Designing a minibinder against 8-oxo-dGTP diphosphatase

The target is 8-oxo-dGTP diphosphatase from Pseudomonadota.

Target sequence: MCQNSYKLIKLIYSRPILYQSHEIFGSKHIEVAVLVLINHQNRVLLTQRRCDVHLPDYWEFPGGKIESEETPKQALLREIQEELAYQPSQAQAWQKIDYQYPDFSVRLHIFKEHAEQPQVHSNEQQAMQWCAITELSNQQLPPANQGIVDALMQL

Starting binder sequence: LTEEQEEEAVKLGKKELMVIMKTDYSLQKIVQQVAAETGSEELKKELMKRVFEIEANLYAFFGVIFEAKVKALEAQN

A model of the two together, with the target as the first chain:
């Protein structure tokens, strides 16, 4: 069962923040493939994070972890099919973004695809929205996704 | 707190978290640029330590604001 958002935010602000440089450099590393899917109205697809994961209920660009036997493109195709019943076969590698969380680091492999009217369907019952690029700064996005917003604003 | 009051507090808390996340990303981008320009992995590590210290202070600062909002909402009951 997902926790109440109020309880989670209250917990975040009630706990002392502990940090040590040691932990930053000994933490695990995750590589993720991410799709920036842009429709004919210049809107990008966002999906909502689950309530039981890091940064719960945040919006994000769809994608997932790259497994050890996959290329980034293979992971993208697998994750997007699983999440959205969509094949982003025309997506092209666009950027890589590194970000350091206290407990782990992440590298995002960003793919971009323009599609006029992509037919996406939520297979995992996550909320979805088409967000105007100019409104992305108003969305609750993970810090690693902020680089995607910056890149989109420069187009 | 009522369900409506909790939703109001959540709205504030989410705004505060957005500020923290955007600030942290911006600082990390600067660290990455400085590390690339200097070629120093040691400097990168030191600067990242400072970024997390700043992040901790931002949580403390916004935590005070969040608590004040909650107390104000409780007083309405």
């Amino acid at each position: 069962m997902c926790q109440n958002s109020y309880k989670l935010i209250k917990l975040i602000y009630s706990r002392p923040i502990l940090y040590q440089s040691h932990e930053i450099f000994g933490s695990k590393h995750i590589e993720v493939a991410v799709l920036v899917l842009i429709n004919h109205q210049n809107r990008v697809l966002l999906t909502q994070r689950r309530c039981d994961v890091h940064l719960p209920d945040y919006w994000e660009f769809p994608g997932g972890k790259i497994e050890s036997e996959e290329t980034p493109k293979q992971a993208l195709l697998r994750e997007i099919q699983e999440e959205l019943a969509y094949q982003p076969s025309q997506a092209q590698a666009w950027q890589k973004i590194d970000y350091q969380y206290p407990d782990f680091s992440v590298r995002l492999h960003i793919f971009k695809e323009h599609a006029e009217q992509p037919q996406v369907h939520s297979n995992e019952q996550q909320a979805m929205q088409w967000c105007a690029i100019t409104e992305l700064s108003n969305q609750q996005l993970p810090p690693a996704n902020q680089g995607i917003v910056d890149a989109l604003m420069q187009l | 707190l009522t369900e409506e009051q909790e939703e109001e507090a959540v709205k504030l808390g989410k705004k505060e978290l957005m500020v923290i996340m955007k600030t942290d990303y911006s600082l990390q981008k600067i660290v990455q640029q400085v590390a690339a320009e200097t070629g120093s992995e040691e400097l990168k590590k030191e600067l990242m330590k400072r970024v997390f210290e700043i992040e901790a202070n931002l949580y403390a600062f916004f935590g005070v604001i969040f608590e004040a909002k909650v107390k104000a909402l409780e007083a309405q009951n």

All structures and outcomes described here are computed predictions, and none has been checked at the bench.

The first mutant, Met48Leu, ranks about level with the starting design. Met48, on the binder's second helix, rests against the target's Gln100, and leucine keeps that contact while also reaching Phe25. Either hydrophobic side chain seems to serve, and the starting design remains the current lead.

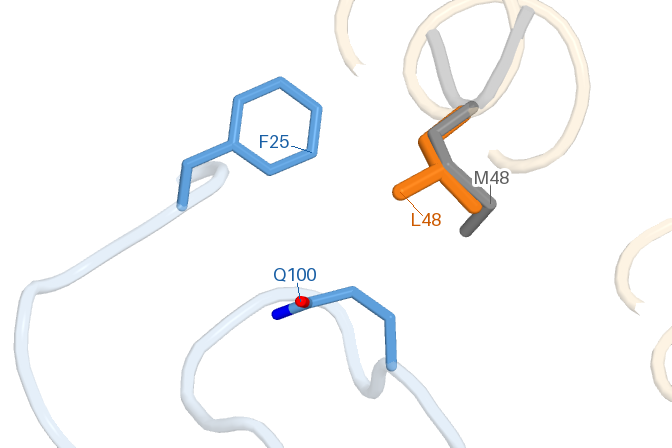
Met48Leu beside target Phe25 and Gln100, with the old side chain in gray, the new one in orange and target residues in blue. These views use one predicted model apiece and draw its polar contacts as dashes; the description keeps to bonds found in a majority of the models.

Leu17Ile, on the first helix, leaves predicted affinity essentially unchanged. Leucine lies against the target's Ile12 and Tyr13, whereas isoleucine keeps only Ile12, so the contact with Tyr13 from this position appears dispensable. The change is not kept.

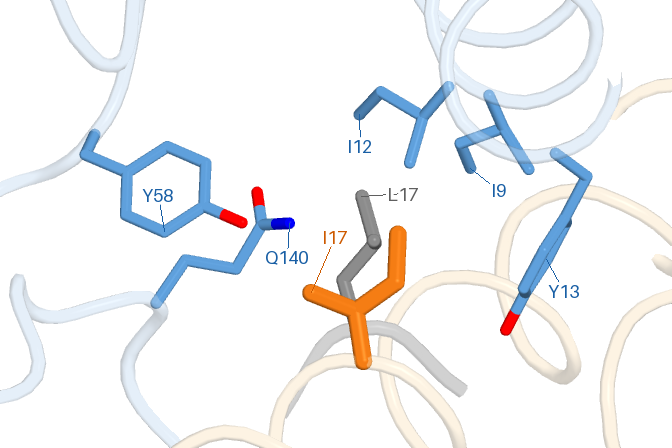
Leu17Ile with target Ile9, Ile12, Tyr13, Tyr58 and Gln140.

Gly13Asp/Met18Ser is predicted to diminish binding. In the current lead, Gly13 grazes the target's Ile9 and Tyr13, and Met18 covers the target's Asn138, Gln139 and Gln140. The mutant cannot be placed reliably, so there are no new contacts to interpret. A carboxylate near a hydrophobic patch could be costly, as could shortening residue 18.

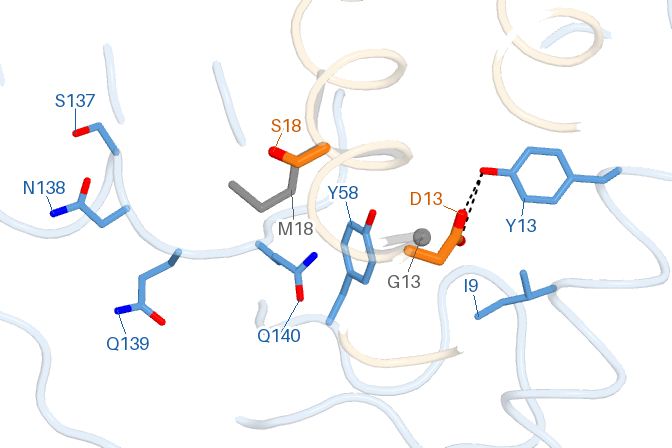
Gly13Asp/Met18Ser with target Ile9, Tyr13 and the stretch from Ser137 to Gln140.

Val70Ile makes no appreciable difference to the ranking and is set aside. The larger side chain, toward the end of the second helix, meets the target's Tyr6, which valine only brushes. Binder Phe66 loses its own contact with that ring, so the gain and loss may cancel.

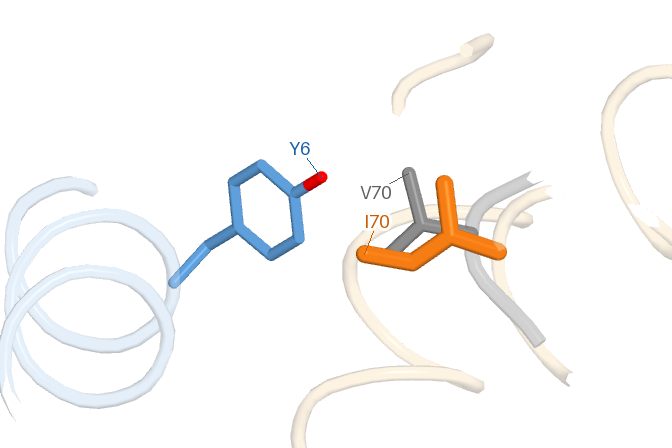
Val70Ile next to target Tyr6.

With Glu16Gln/Met21His, predicted affinity rises. Gln16 preserves the glutamate's hydrogen bond to the target's Tyr13 and also packs against it. His21 sits where methionine did, against the target's Tyr58 and Pro143, but its polar ring adds a hydrogen bond to Tyr58. Nearby, binder Tyr25 gains packing and a hydrogen bond with target Asp150. Combining close packing with hydrogen bonding plausibly suits these target tyrosines, though neither change can be credited alone. Both go into the current lead.

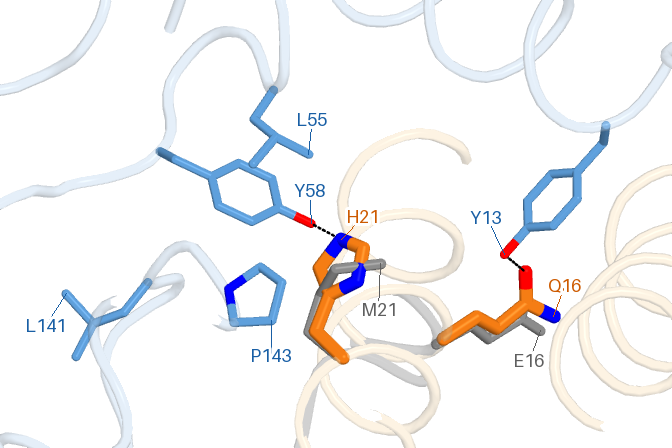
Glu16Gln/Met21His with target Tyr13, Tyr58 and Pro143.

Gly13Lys/Gln28Tyr ranks lower than the current lead. Lys13 reaches the target's Ile9. Tyr28 lies along the target strand from Asp98 to Gln100, exchanging glutamine's hydrogen bonds to Tyr99 and the Gln100 backbone for one to the Asp98 backbone. Elsewhere, binder Lys14 loses a salt bridge to target Asp57, and binder Gln16 lets go of target Tyr13. The added bulk may be disturbing polar contacts worth more than the new packing.

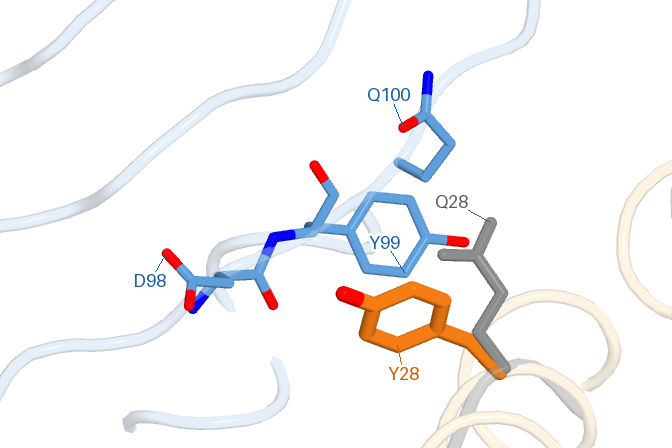
Gln28Tyr alongside target Asp98, Tyr99 and Gln100.

Leu17Tyr/Lys22Thr is predicted to destabilize the complex. Residue 17 leaves the target's Ile12 for Leu55 and Gln140, and its backbone hydrogen-bonds to target Tyr13. The short Thr22 lacks the lysine's bond to the backbone of target Ser137. Binder Lys14, Gln16 and His21 also lose hydrogen bonds, which suggests that the first helix sits less comfortably.

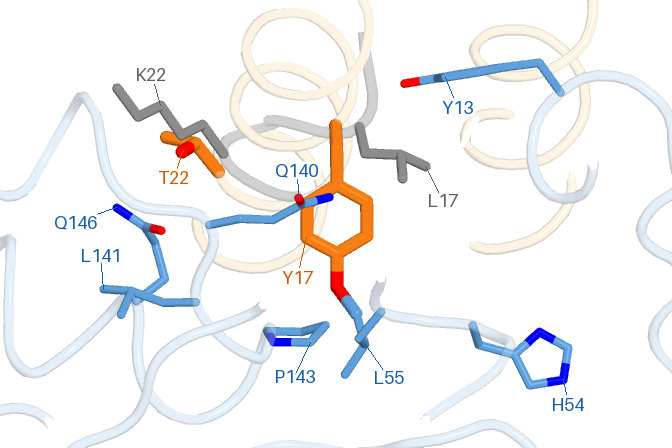
Leu17Tyr/Lys22Thr among target Tyr13, Leu55, Gln140 and Gln146.

For His21Trp/Tyr25Leu, predicted affinity falls. Tryptophan spreads over the target's Leu55, Tyr58, Pro142 and Pro143 but makes no hydrogen bond to Tyr58. Leu25 touches target Tyr99 and Gln146, giving up the tyrosine's contacts with Gly147 and Asp150, hydrogen bond included. The salt bridge from binder Lys14 also goes. More hydrophobic surface apparently does not make up for these polar interactions.

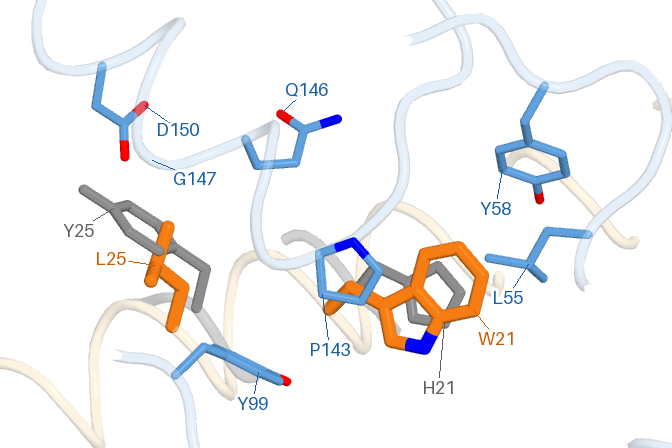
His21Trp/Tyr25Leu with target Leu55, Tyr58, Tyr99, Pro143, Gln146 and Asp150.

Val10Ala/Met18Arg is predicted to boost binding. Alanine stays against the target's Ser5 and Tyr6 but no longer reaches Met1 or Ile9. Methionine at 18 offers only packing, against target Asn138 and Gln140, while arginine both lies along Gln140 and hydrogen-bonds to it. A long side chain with a polar tip looks well matched to this amide-rich patch, although this mutant does not separate the two changes. It becomes the current lead.

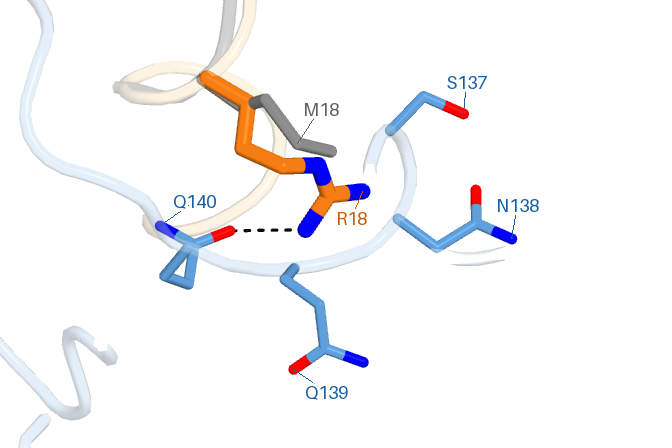
Met18Arg facing target Ser137, Asn138, Gln139 and Gln140.

Gln16Glu/Ala56Val ranks about the same as the current lead, which stays. Glutamate retains the hydrogen bond to the target's Tyr13 without glutamine's packing, and valine meets target Tyr19 just as alanine does. Since position 16 can be reverted here at no evident cost, His21 may have been the more useful half of Glu16Gln/Met21His, unless Val56 is masking a loss.

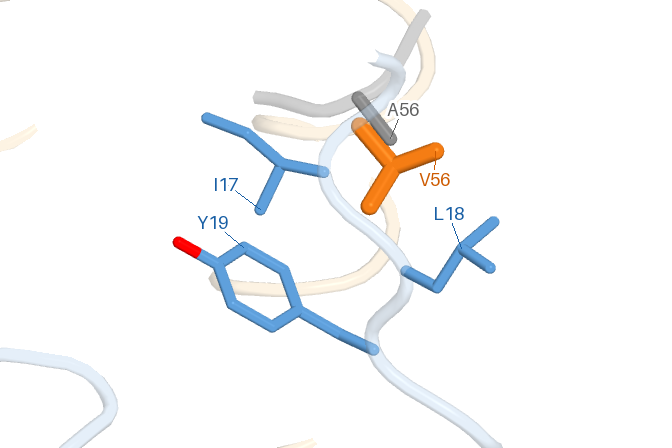
Ala56Val near target Ile17, Leu18 and Tyr19.

Lys29Leu is predicted to stabilize the complex. The contacts do not explain why: lysine only skims the target's Asp150, and leucine has no persistent partner on the target. Binder Arg18 picks up target Asn138, while binder Lys49 loses target Ile24. Leucine might steady the first helix, but that is conjecture. The change is carried into the current lead.

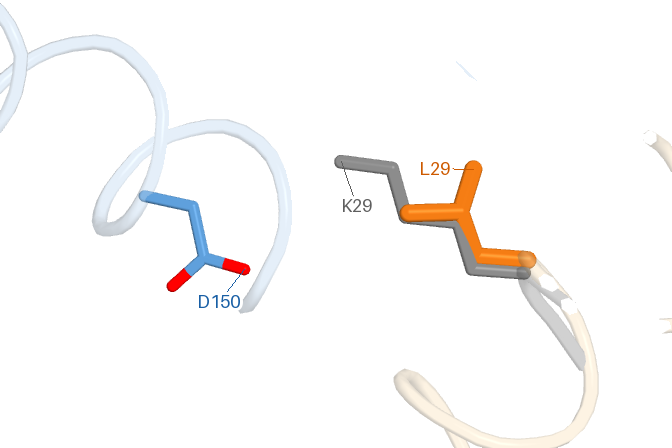
Lys29Leu and target Asp150.

Predicted affinity holds steady with Phe62Tyr. Both rings lean on the target's Tyr13 from the second helix, and the added hydroxyl finds no hydrogen-bond partner on the target. The current lead keeps phenylalanine.

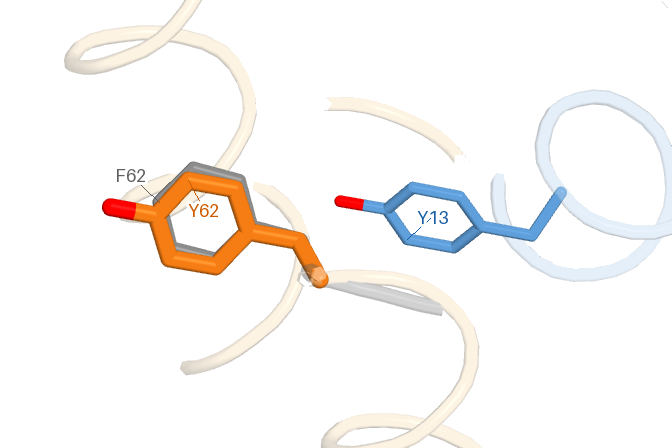
Phe62Tyr against target Tyr13.

Lys14Met/His21Trp ranks far lower. Lys14 forms a salt bridge with the target's Asp57 and hydrogen-bonds to Ser5, with a backbone hydrogen bond to Gln140 as well. Methionine replaces all of these with packing against target Ile9, Pro56, Asp57 and Gln140. Trp21 lies on target Leu55 and Leu141 to Pro143, leaving Tyr58 altogether. Both changes trade specific polar interactions for nonpolar contact, and either could account for the drop.

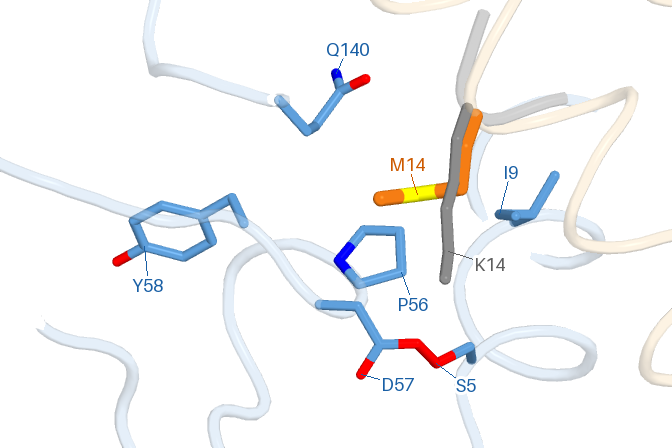
Lys14Met with target Ser5, Ile9, Pro56, Asp57 and Gln140.

His21Met/Phe66Leu is predicted to diminish binding sharply. Methionine still touches the target's Tyr58 and Pro143 but loses the hydrogen bond. Phe66 spans Tyr6, Ile9, Lys10 and Tyr13 along one face of a target helix, and leucine reaches only Tyr13. New contacts from binder Gly13 and Leu17 to that tyrosine do not compensate. The broad ring at 66 probably matters, though its effect is entangled with that of His21.

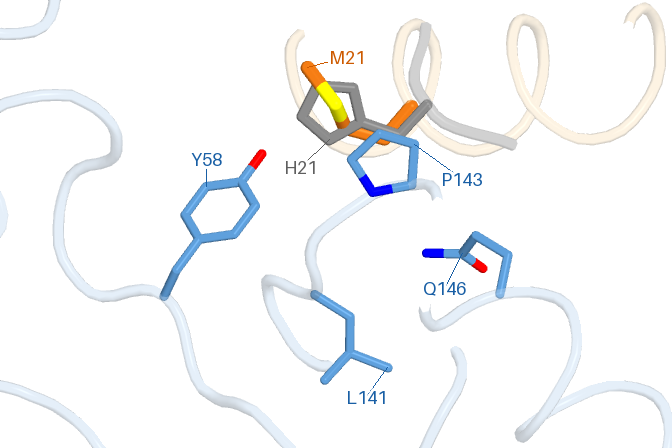
His21Met beside target Tyr58, Leu141, Pro143 and Gln146.

With Phe52Arg/Glu67Lys, predicted affinity falls steeply. Phe52 nestles among the target's Tyr19, Ile24, Gln100, Tyr101 and Pro102, and arginine abandons that packing for a hydrogen bond to the Gln100 backbone. Residue 67 is at the fringe of the interface in either form. The likelier cause is therefore the exchange of a ring for a charged side chain at a largely hydrophobic site.

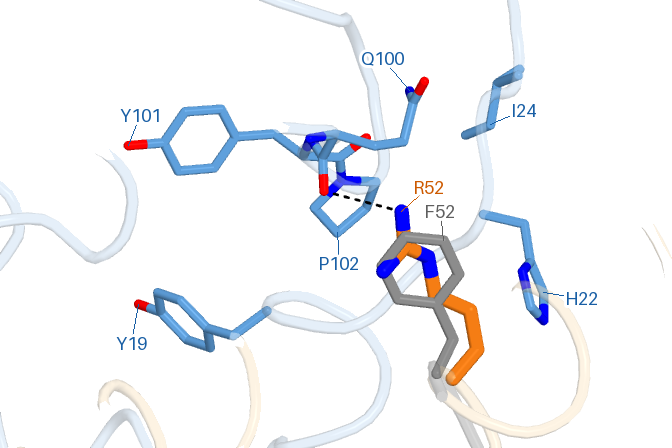
Phe52Arg among target Tyr19, Ile24, Gln100, Tyr101 and Pro102.

Arg18Met is predicted to destabilize the complex greatly. Methionine remains against the target's Gln140 but loses the hydrogen bond to it and the contact with Asn138. Hydrogen bonds gained by binder Lys22 and Tyr25 do not offset the change. This reversion isolates position 18, supporting arginine's value in the current lead and suggesting that it drove the gain from Val10Ala/Met18Arg.

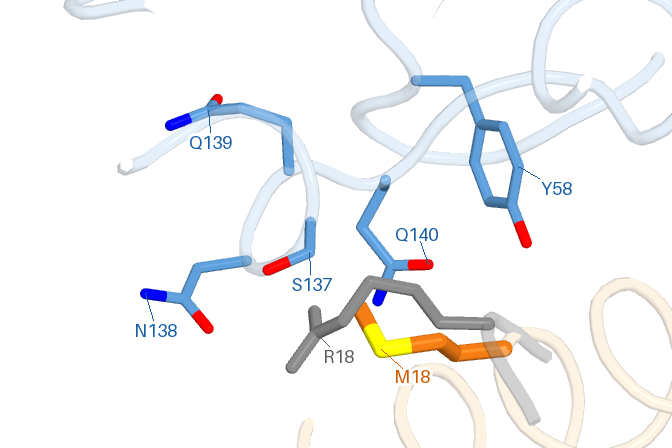
Arg18Met with target Tyr58 and the stretch from Ser137 to Gln140.

Phe52Tyr ranks much lower than the current lead. Tyrosine hydrogen-bonds to the backbone of the target's Gln100, but of phenylalanine's packing partners it retains only Pro102. Arginine behaved similarly here, so the site seems to accommodate a plain hydrophobic ring far better than a side chain with a polar end.

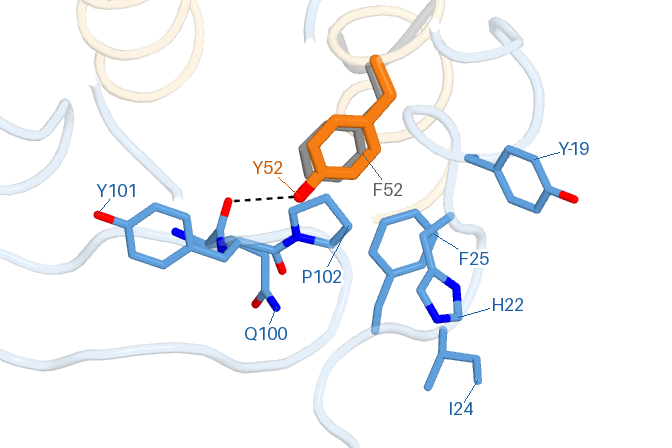
Phe52Tyr among target Tyr19, Ile24, Phe25, Gln100, Tyr101 and Pro102.

Lys14Arg/Lys22Leu brings a large fall in predicted affinity. The direct contacts offer little explanation, since arginine reproduces the lysine's interactions with the target's Ser5, Asp57 and Gln140, and Leu22 settles against target Gln146, which Lys22 hardly reaches. The cost may be indirect: binder Arg18 leaves target Asn138 and shifts its hydrogen bonding from Gln140 to the backbone of Ser137 and Gln139, while binder Tyr25 trades packing against target Tyr99 for a hydrogen bond to Asp150.

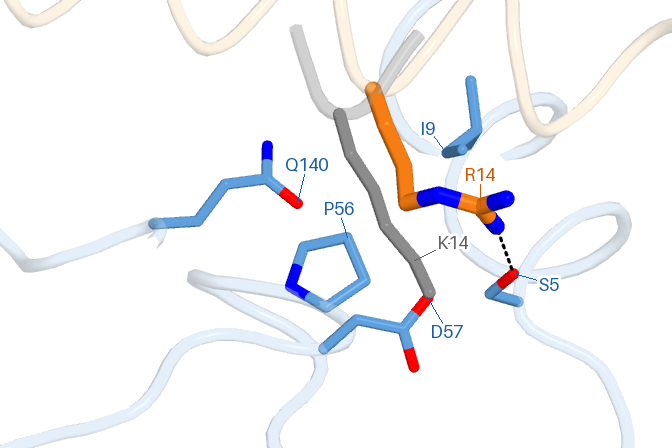
Lys14Arg with target Ser5, Ile9, Pro56, Asp57 and Gln140.

The best design overall carries Val10Ala/Glu16Gln/Met18Arg/Met21His/Lys29Leu. It ranks far higher than the starting design, and its interface is predicted with confidence.

Final binder sequence: LTEEQEEEAAKLGKKQLRVIHKTDYSLQLIVQQVAAETGSEELKKELMKRVFEIEANLYAFFGVIFEAKVKALEAQN

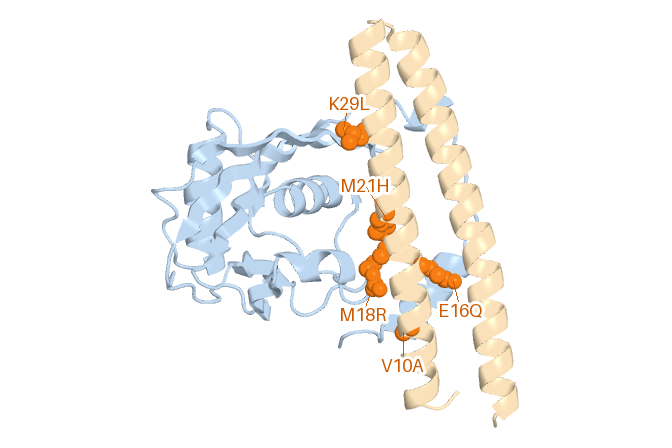
The whole final complex, with the target in pale blue, the binder in pale orange and side chains that differ from the start as orange spheres.

On the binder's first helix, the predictions favor side chains that both pack and make polar contacts. Arg18 against the target's Asn138 and Gln140 has the most direct support. His21 bonded to target Tyr58 and Lys14 paired with target Asp57 also appear important, though they were only varied together with other positions. The same caution applies to binder Tyr25 and Gln28, which lie by the target strand around Tyr99. Leucine is preferred to lysine at binder position 29, for reasons the interface does not reveal.

On the second helix, the predictions favor aromatic packing, above all from Phe52 in the pocket around the target's Tyr19, Ile24 and Tyr101. Binder Phe66 probably contributes too, joining Tyr59 and Phe62 over the target helix that runs through Tyr6 and Tyr13. Conservative changes at binder positions 17, 48, 62 and 70 are tolerated but bring no predicted gain. The changes to avoid are a polar end on residue 52, methionine at 18 and, judging from the paired mutants, a smaller side chain at 66 or added bulk and hydrophobicity that disrupt the polar contacts of binder residues 14, 18 and 21.